An antibody Fv against an RNase III domain-containing protein, one mutant at a time

The target is an RNase III domain-containing protein from Talaromyces stipitatus, perhaps only one domain of it: MDCNSVEGIIGYTFNDRELLAKALHQTQNKRLALLGDKVVALVLIDSWYQTGTSCSAGSSLLQHSASNEAMAHQEDKTHLKDTVCLNSHQAQSIHGLATNFEAVVGAVWIDCGKDLQTLEKVIRQLYTY
The starting Fv, with VH and VL each numbered sequentially from the first residue: VH: QVQLKQSDAELVKPGASVKISCKASGYTFTNPAIHWVKQKPEQGLDWIGYINLDNGRTKYNEKFKDKVTLTADKSSSTASMHLNSLTSEDSAVYFCKRLGGLNDYWGQGTTLTVSS VL: DILMTQSHKFMSTSVGDRVSITCKASQDVYSYVAWYQQKPGRSPKVLIYSASSRLTGVPDRFTGSGSGTDFTLTISNVQSEDLTDYFCQQNLKTPETFGVGTKLELK

Predicted structure:
Amino acid sequence: MDCNSVEGIIGYTFNDRELLAKALHQTQNKRLALLGDKVVALVLIDSWYQTGTSCSAGSSLLQHSASNEAMAHQEDKTHLKDTVCLNSHQAQSIHGLATNFEAVVGAVWIDCGKDLQTLEKVIRQLYTY
Amino acid sequence: QVQLKQSDAELVKPGASVKISCKASGYTFTNPAIHWVKQKPEQGLDWIGYINLDNGRTKYNEKFKDKVTLTADKSSSTASMHLNSLTSEDSAVYFCKRLGGLNDYWGQGTTLTVSS
Amino acid sequence: DILMTQSHKFMSTSVGDRVSITCKASQDVYSYVAWYQQKPGRSPKVLIYSASSRLTGVPDRFTGSGSGTDFTLTISNVQSEDLTDYFCQQNLKTPETFGVGTKLELK
């Protein structure tokens, strides 16, 4: 739960550190996670549109890449879970891990002023880390 | 490996200006921001601000906004800190640092001495 | 700005002892506190992040504790190489701020 560590992991420097702190605090991060869920979907579909592939390919991308399981895997791989103060039950659940990933994305969306290029970079770093 | 190499120590006269540089090298996927920190023995550490090496965006501690200007040269991965109108209060060791996940990476420090 | 106060500028100890260095924040910083070690002529080095999490490679004798406004770095079984400077840092709010440090020295 160190804001410096998270900024290093995701490659983004917050203007409002308290917004990041809120995303990392389980009892306060659900609204950010809801927002972040849709931002992840938007970034993924925006990238898919440029490929020219079928709508079923785009829908499959969302089902596979934006699932709670996929986001929990990326949080695990990036060690983001190690920087978050969670109770042990929430930390171990796939839903709890995906919520932290989404909450951080939601926080970046607000903090950067809804800049899609910034979000694409952050999400790419989280998925390729 | 992330590595930060700072310019050599400076001895300067009051009223002058100085530039302290910080060259970053290393592996990708690090945060592109270079942070600057001032250290005086009796006063501890002060965060000065940062500059993003990729896009040049800056943020300054209000305490330093009229003293310091941060610039970046993306092609050489070098951040520079410009200090103007030097006084003895500016004598300090200046560090650059970069966030690398759980750890952070610090330059070796640059000692600035403003002779009174 | 959030003021980080280390009440002791100097602390005397002996090799093998247990020492605790304290740090108080002027407002609630939750657990967003790091502890740094700095040897003379060297750059600062992180020991503890998130108040109590030890960075990989930091000896087990270094333990961080606390939350809210009161934080402690405890060094058990002090070694001669531990006789140097320690300071806390909050990284909740910009500007991040540091304690002025505590110098640990031989009794």
The structures and the binding outcomes described here are both computed, the outcomes being estimated from predicted interfaces, and nothing has been measured in a laboratory.

The first mutant carries VH Y50V, VH K97N and VL Y32L, and it ranks far lower than the starting design, which stays as the template. In the template, VL Y32 in CDR-L1 lies against target D2, C3 and A21, and its side chain hydrogen-bonds to the backbone of A21. VH Y50 in CDR-H2 rests on target T13, while VH K97 in CDR-H3 has only a slight contact with N4. The model finds no trustworthy placement for the mutant. Leucine has no hydroxyl to replace the tyrosine's hydrogen bond, which may contribute, but three mutations arrive together and none can be singled out.

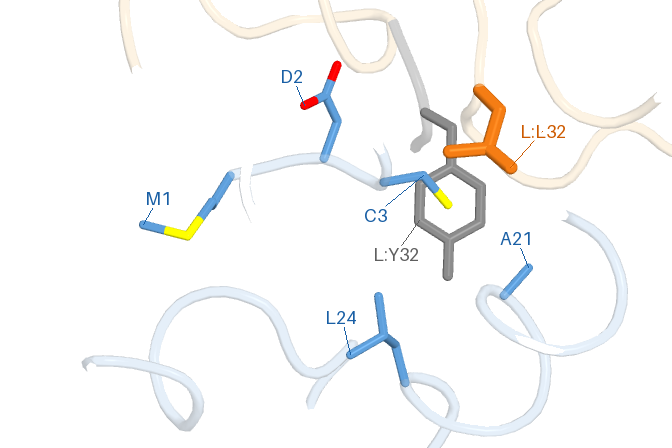
Close-up of VL Y32L near target M1, D2, C3, A21 and L24, with the old side chain in gray, the new one in orange and the target's residues in blue. Each close-up shows one of several predicted models, with close polar atoms joined by dashes; the text goes by what most predictions agree on, which may be fewer bonds.

The next mutant changes one residue, VH N31H, and ranks far lower, so the template is unchanged. N31 sits in CDR-H1, where its side chain hydrogen-bonds to the backbone of target E7 and Y12 and to T13, and it also packs against E7 and G11. With histidine there, the predicted complex loses its definition. A likely reason is that histidine is larger and lacks the amide group that asparagine uses for these hydrogen bonds.

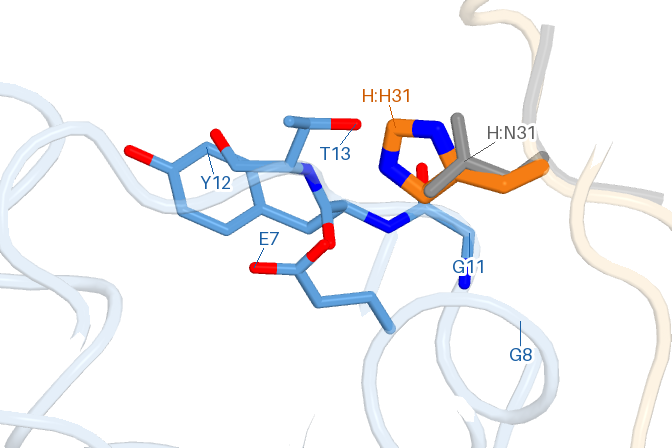
Close-up of VH N31H, laid onto the earlier design's pose, with target E7, G8, G11, Y12 and T13.

VH F29H, also in CDR-H1, ranks higher and becomes the new template. The backbone of residue 29 keeps its hydrogen bond to target Q125, and the histidine side chain now packs on Q125 as well. Elsewhere, VH R57 gains a hydrogen bond to N15, the backbone of VL S50 gains one to D2, and the backbone of VH G101 bonds to G8 instead of S5. Histidine is still aromatic but more polar than phenylalanine, which probably suits the polar side chain of Q125.

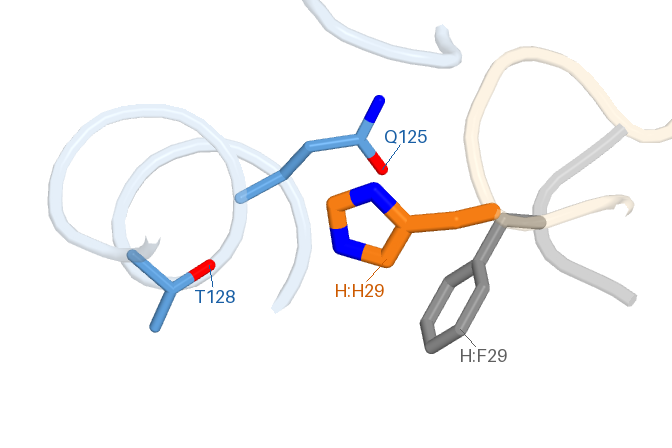
Close-up of VH F29H with target Q125 and T128.

Another mutant combines VH Y50S, VH L99Y and VH G100K. It ranks far lower, and the F29H design remains the template. Before the change, Y50 packs on target T13, L99 in CDR-H3 packs on N4, and G100 just reaches G8. Afterward no reliable binding pose emerges. Tyrosine and lysine are both much bulkier than the residues they replace, so crowding in CDR-H3 is a plausible cause, though the loss of the Y50 ring could also matter.

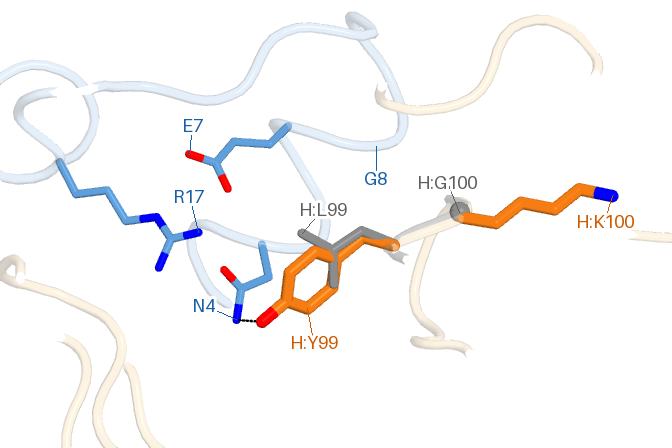
Close-up of VH L99Y and VH G100K with target N4, E7, G8 and R17.

VH T30G, VL N91S and VL T94Q together rank lower, and the template stays. The clearest change is at VL 91 in CDR-L3. There, asparagine's side chain hydrogen-bonds to target D2 and to the backbone of C3, and it packs on D2 and N4; serine keeps only the backbone hydrogen bond to R17. Q94 does pack on R17, where T94 had little contact, and G30 touches the target as lightly as T30 did. Serine's shorter side chain probably cannot reach what asparagine reached, although the grouping leaves the blame unproven.

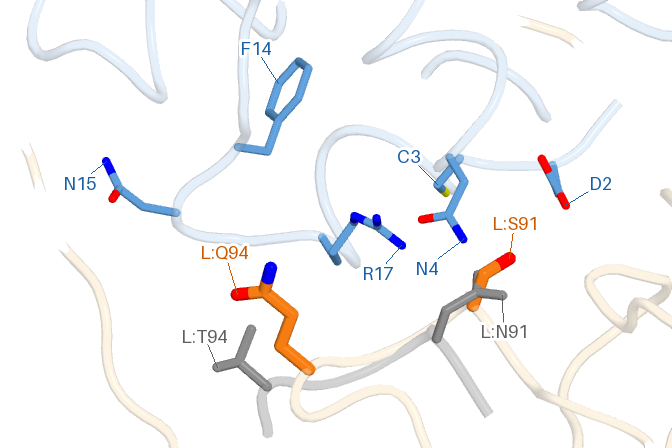
Close-up of VL N91S and VL T94Q with target D2, C3, N4, F14, N15 and R17.

VH L102A ranks about level with the template, which is kept. L102, near the end of CDR-H3, packs on target M1. Alanine gives up that contact and only grazes S5. Since trimming the side chain costs so little, the contact with M1 is probably not carrying much of the predicted binding.

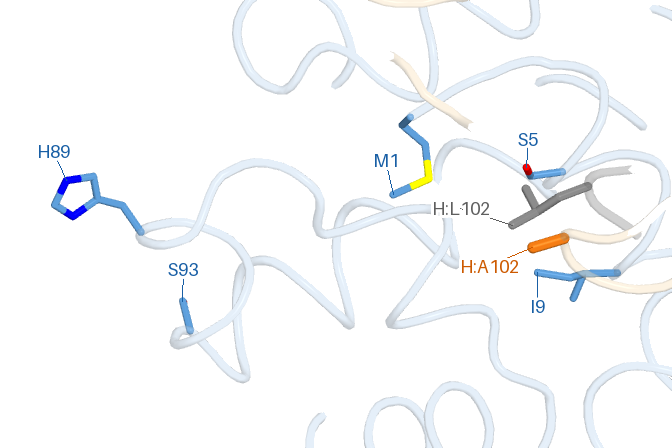
Close-up of VH L102A with target M1, S5, I9, H89 and S93.

VH L99Y returns, this time with VL L55Q, and the pair ranks far lower; the template does not change. L99 packs on target N4, whereas L55 in CDR-L2 has no steady contact with the target. The mutant has no dependable predicted pose. Because L55 was idle at the interface, the larger, aromatic tyrosine at 99 is the likelier cause, but the pair does not isolate it.

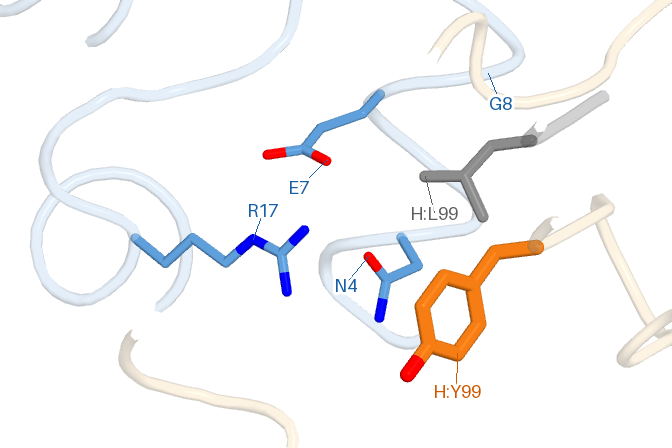
Close-up of VH L99Y with target N4, E7, G8 and R17.

VH L102V ranks on a par with the template, which again is kept. Valine packs on target S5 where leucine packed on M1, and a salt bridge between VL E96 and target R17 disappears. One small nonpolar contact replaces another, which may be why the outcome barely moves.

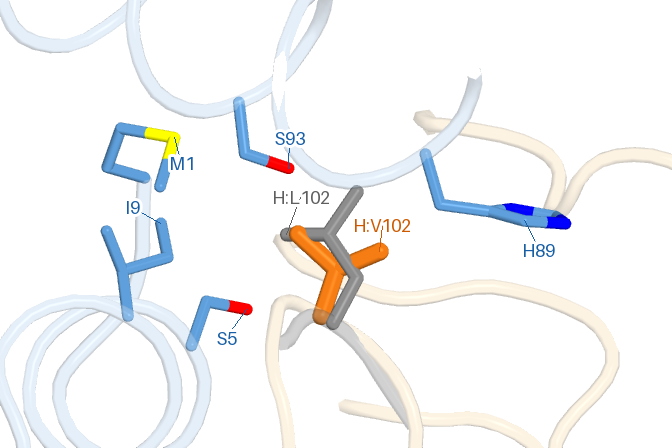
Close-up of VH L102V with target M1, S5, I9, H89 and S93.

VH N52D and VH L102P are made together, and this mutant ranks higher, becoming the new template. Residue 52, in CDR-H2, has no steady target contact before or after. P102 packs on target I9 instead of M1, and VH N31 gains packing on E7. Against that, the G101 backbone bond to G8, the packing of VL Y30 on H25 and the E96 salt bridge with R17 are all lost. The contacts alone do not account for the gain. Proline's stiffness might help hold the loop, but N52D could also contribute.

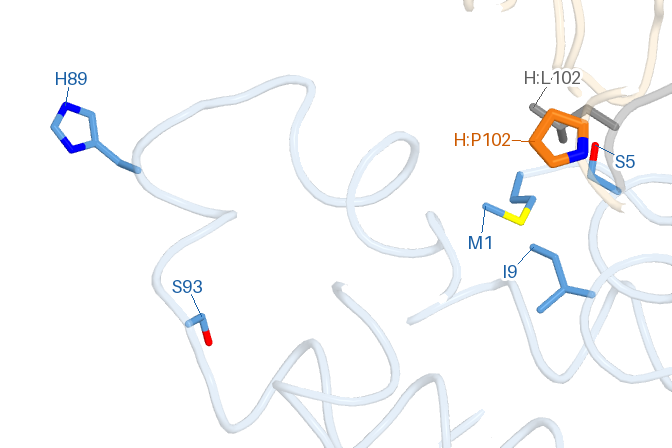
Close-up of VH L102P with target M1, S5, I9, H89 and S93.

Then come VH H29F, VH L99G and VL N91D in one mutant. It ranks far lower, and the template holds. H29F restores the starting residue at a position where histidine now packs on target Q125, T128 and Y129. L99G removes the side chain that packs on N4. N91D replaces the amide that hydrogen-bonds to D2 and to the backbone of C3 and N4. The prediction does not converge on a credible pose. Aspartate's negative charge beside D2 would be expected to repel, but the three effects cannot be separated.

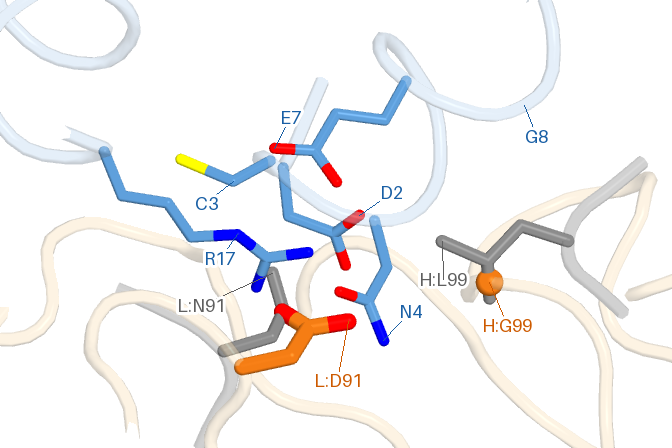
Close-up of VL N91D and VH L99G, laid onto the earlier design's pose, with target D2, C3, N4, E7, G8 and R17.

VH L99F is tested on its own. It ranks far lower, leaving the template in place. Phenylalanine still packs on target N4, as leucine did, so the local contact survives. What goes are contacts around it: P102 on I9, VL S50 on M1, and the N91 side chain's hydrogen bond to the backbone of N4. The larger aromatic ring may push these neighbors out of place.

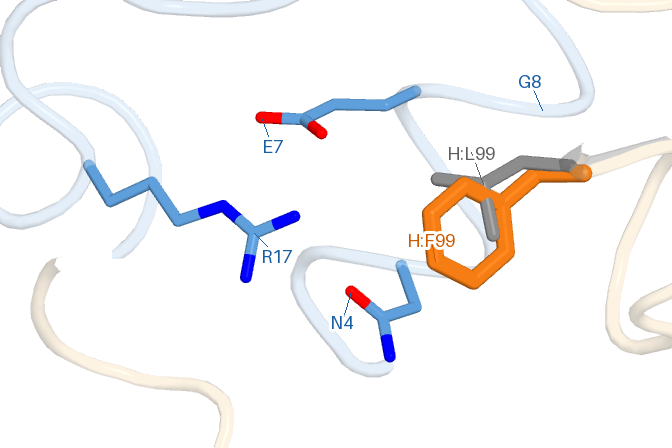
Close-up of VH L99F with target N4, E7, G8 and R17.

VH L99P, VL Y32F and VL N91Q form the next mutant, which ranks far lower, so the template stands. The Fv is predicted to sit differently on the target. P99 has only a faint contact with T13, F32 packs on N4 and R17 rather than D2, C3 and A21, and Q91 scarcely meets R17 and loses the hydrogen bonds that N91 made. Glutamine is longer than asparagine and phenylalanine lacks tyrosine's hydroxyl, so both may fit poorly, but the shifted pose blurs any single cause.

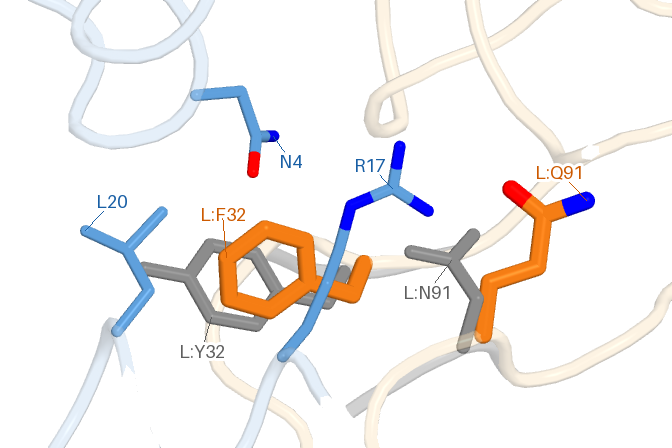
Close-up of VL Y32F and VL N91Q, with the old binder laid onto the new pose, and target N4, R17 and L20.

VH Y50V by itself ranks about the same as the template, which is retained. Valine packs on target T13 just as tyrosine did. The side chain of VH K59 gains a hydrogen bond to the backbone of F14, and VL Y30 packs on H25, while H29 loses Y129 and P102 loses I9. T13 is small, so a compact nonpolar partner is probably enough. This also makes Y50V an unlikely main cause of the first mutant's failure.

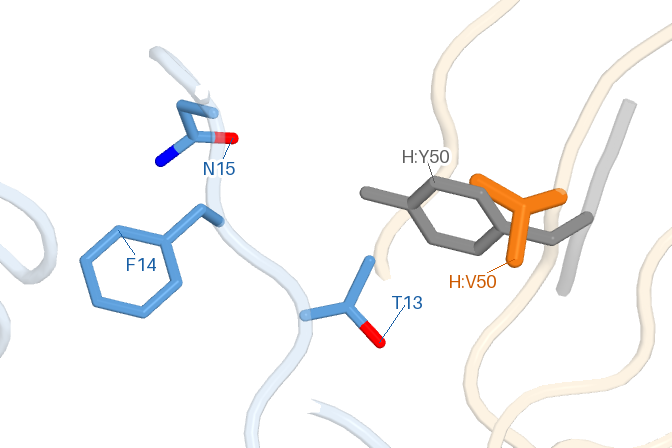
Close-up of VH Y50V with target T13, F14 and N15.

VH Y50L with VH G100S also ranks level with the template, and nothing is carried forward. L50 keeps the packing on target T13, and K59 again gains its hydrogen bond to the backbone of F14. S100 loses the backbone hydrogen bond that G100 made to Y129, while G101 recovers its backbone bond to G8 and P102 lets go of I9. Gains and losses seem to cancel.

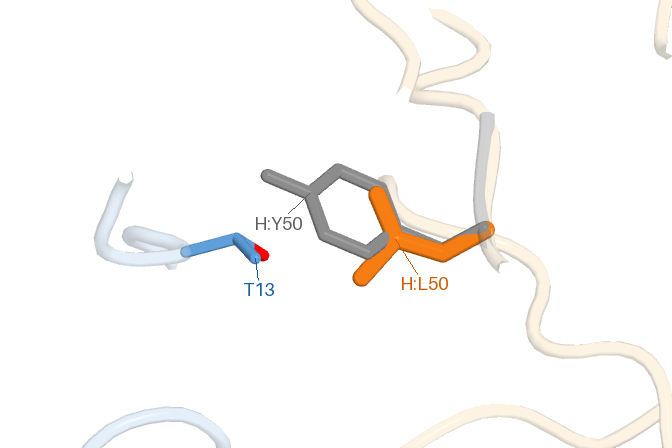
Close-up of VH Y50L, with the old binder laid onto the new pose, and target T13.

VH N31K, VH L99I and VL L92G are combined, and the mutant ranks far lower; the template is unchanged. N31 supplies hydrogen bonds to the backbone of target E7 and Y12 and to T13, L99 packs on N4, and L92 lightly touches C3, R17 and A21. None of this can be placed with confidence in the mutant. Lysine, like histidine before it, lacks asparagine's amide, a plausible part of the problem, though the other two mutations may share it.

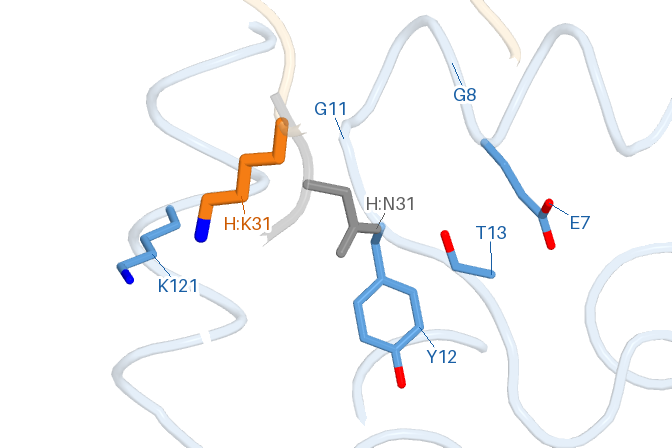
Close-up of VH N31K with target E7, G8, G11, Y12, T13 and K121.

VH Y50V comes back with VL Y32H and VL T94D, and this mutant ranks higher, replacing the template. V50 still packs on target T13. H32 packs on D2 and L24, and its side chain hydrogen-bonds to the backbone of C3 and to H25. D94 packs on R17 and forms a salt bridge with it, as opposite charges should favor. K59 and R57 now pack on N15, while the N91 side chain's bond to D2 is lost. Y50V alone made little difference, so the gain more likely involves the VL mutations, but nothing separates those two.

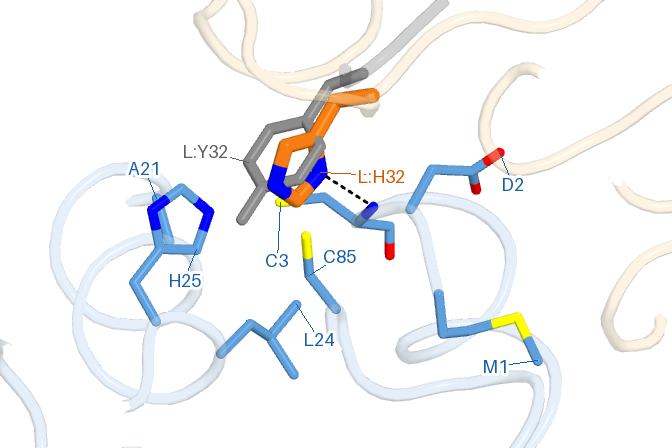
Close-up of VL Y32H with target M1, D2, C3, A21, L24, H25 and C85.

This last template is the best design overall, and it ranks far higher than the start. It carries VH F29H/Y50V/N52D/L102P and VL Y32H/T94D: VH: QVQLKQSDAELVKPGASVKISCKASGYTHTNPAIHWVKQKPEQGLDWIGVIDLDNGRTKYNEKFKDKVTLTADKSSSTASMHLNSLTSEDSAVYFCKRLGGPNDYWGQGTTLTVSS VL: DILMTQSHKFMSTSVGDRVSITCKASQDVYSHVAWYQQKPGRSPKVLIYSASSRLTGVPDRFTGSGSGTDFTLTISNVQSEDLTDYFCQQNLKDPETFGVGTKLELK

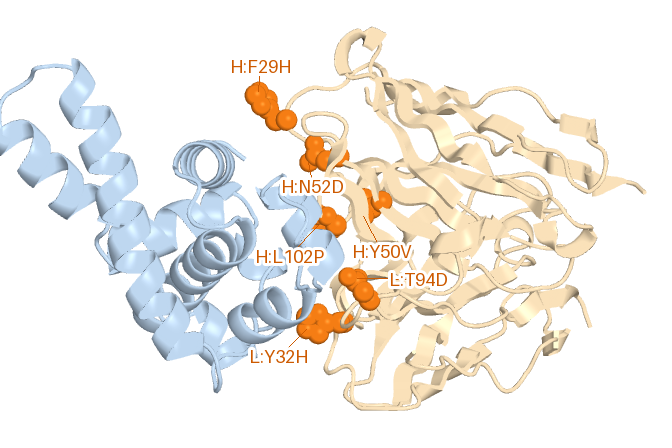
The whole final complex, with the target in pale blue, the binder in pale orange and the side chains that differ from the start as orange spheres.

For this target, the predictions favor keeping VH N31, whose amide serves the E7 to T13 stretch; histidine alone ranks far lower there, and lysine fails in company. They favor leucine at VH 99, against N4. Phenylalanine alone ranks far lower, and tyrosine, glycine, proline and isoleucine all appear only in failing combinations, so a nonpolar side chain of leucine's size and shape looks safest. VL N91 is also best left alone: serine, aspartate and glutamine each came with a drop, though never by themselves.

Other positions allow more. VH 50 needs only a modest nonpolar contact with T13, so valine or leucine serves about as well as tyrosine; serine is doubtful, having been seen only in a failing group. VH 102 tolerates alanine and valine, and proline appears in a gain shared with N52D. At VH 29, histidine beside Q125 is favored over phenylalanine. At VL 32, a ring that can also hydrogen-bond seems to suit the site, since histidine belongs to a gain while leucine and phenylalanine belong to losses, all in combinations.

Charge should be matched to the target: an acid at VL 94 facing R17, VH D54 facing K121 and VL K93 facing E18, although the last two were never varied. The main things to avoid are bulk at VH 99, loss of the amide at VH 31 or VL 91, and a negative charge placed next to D2.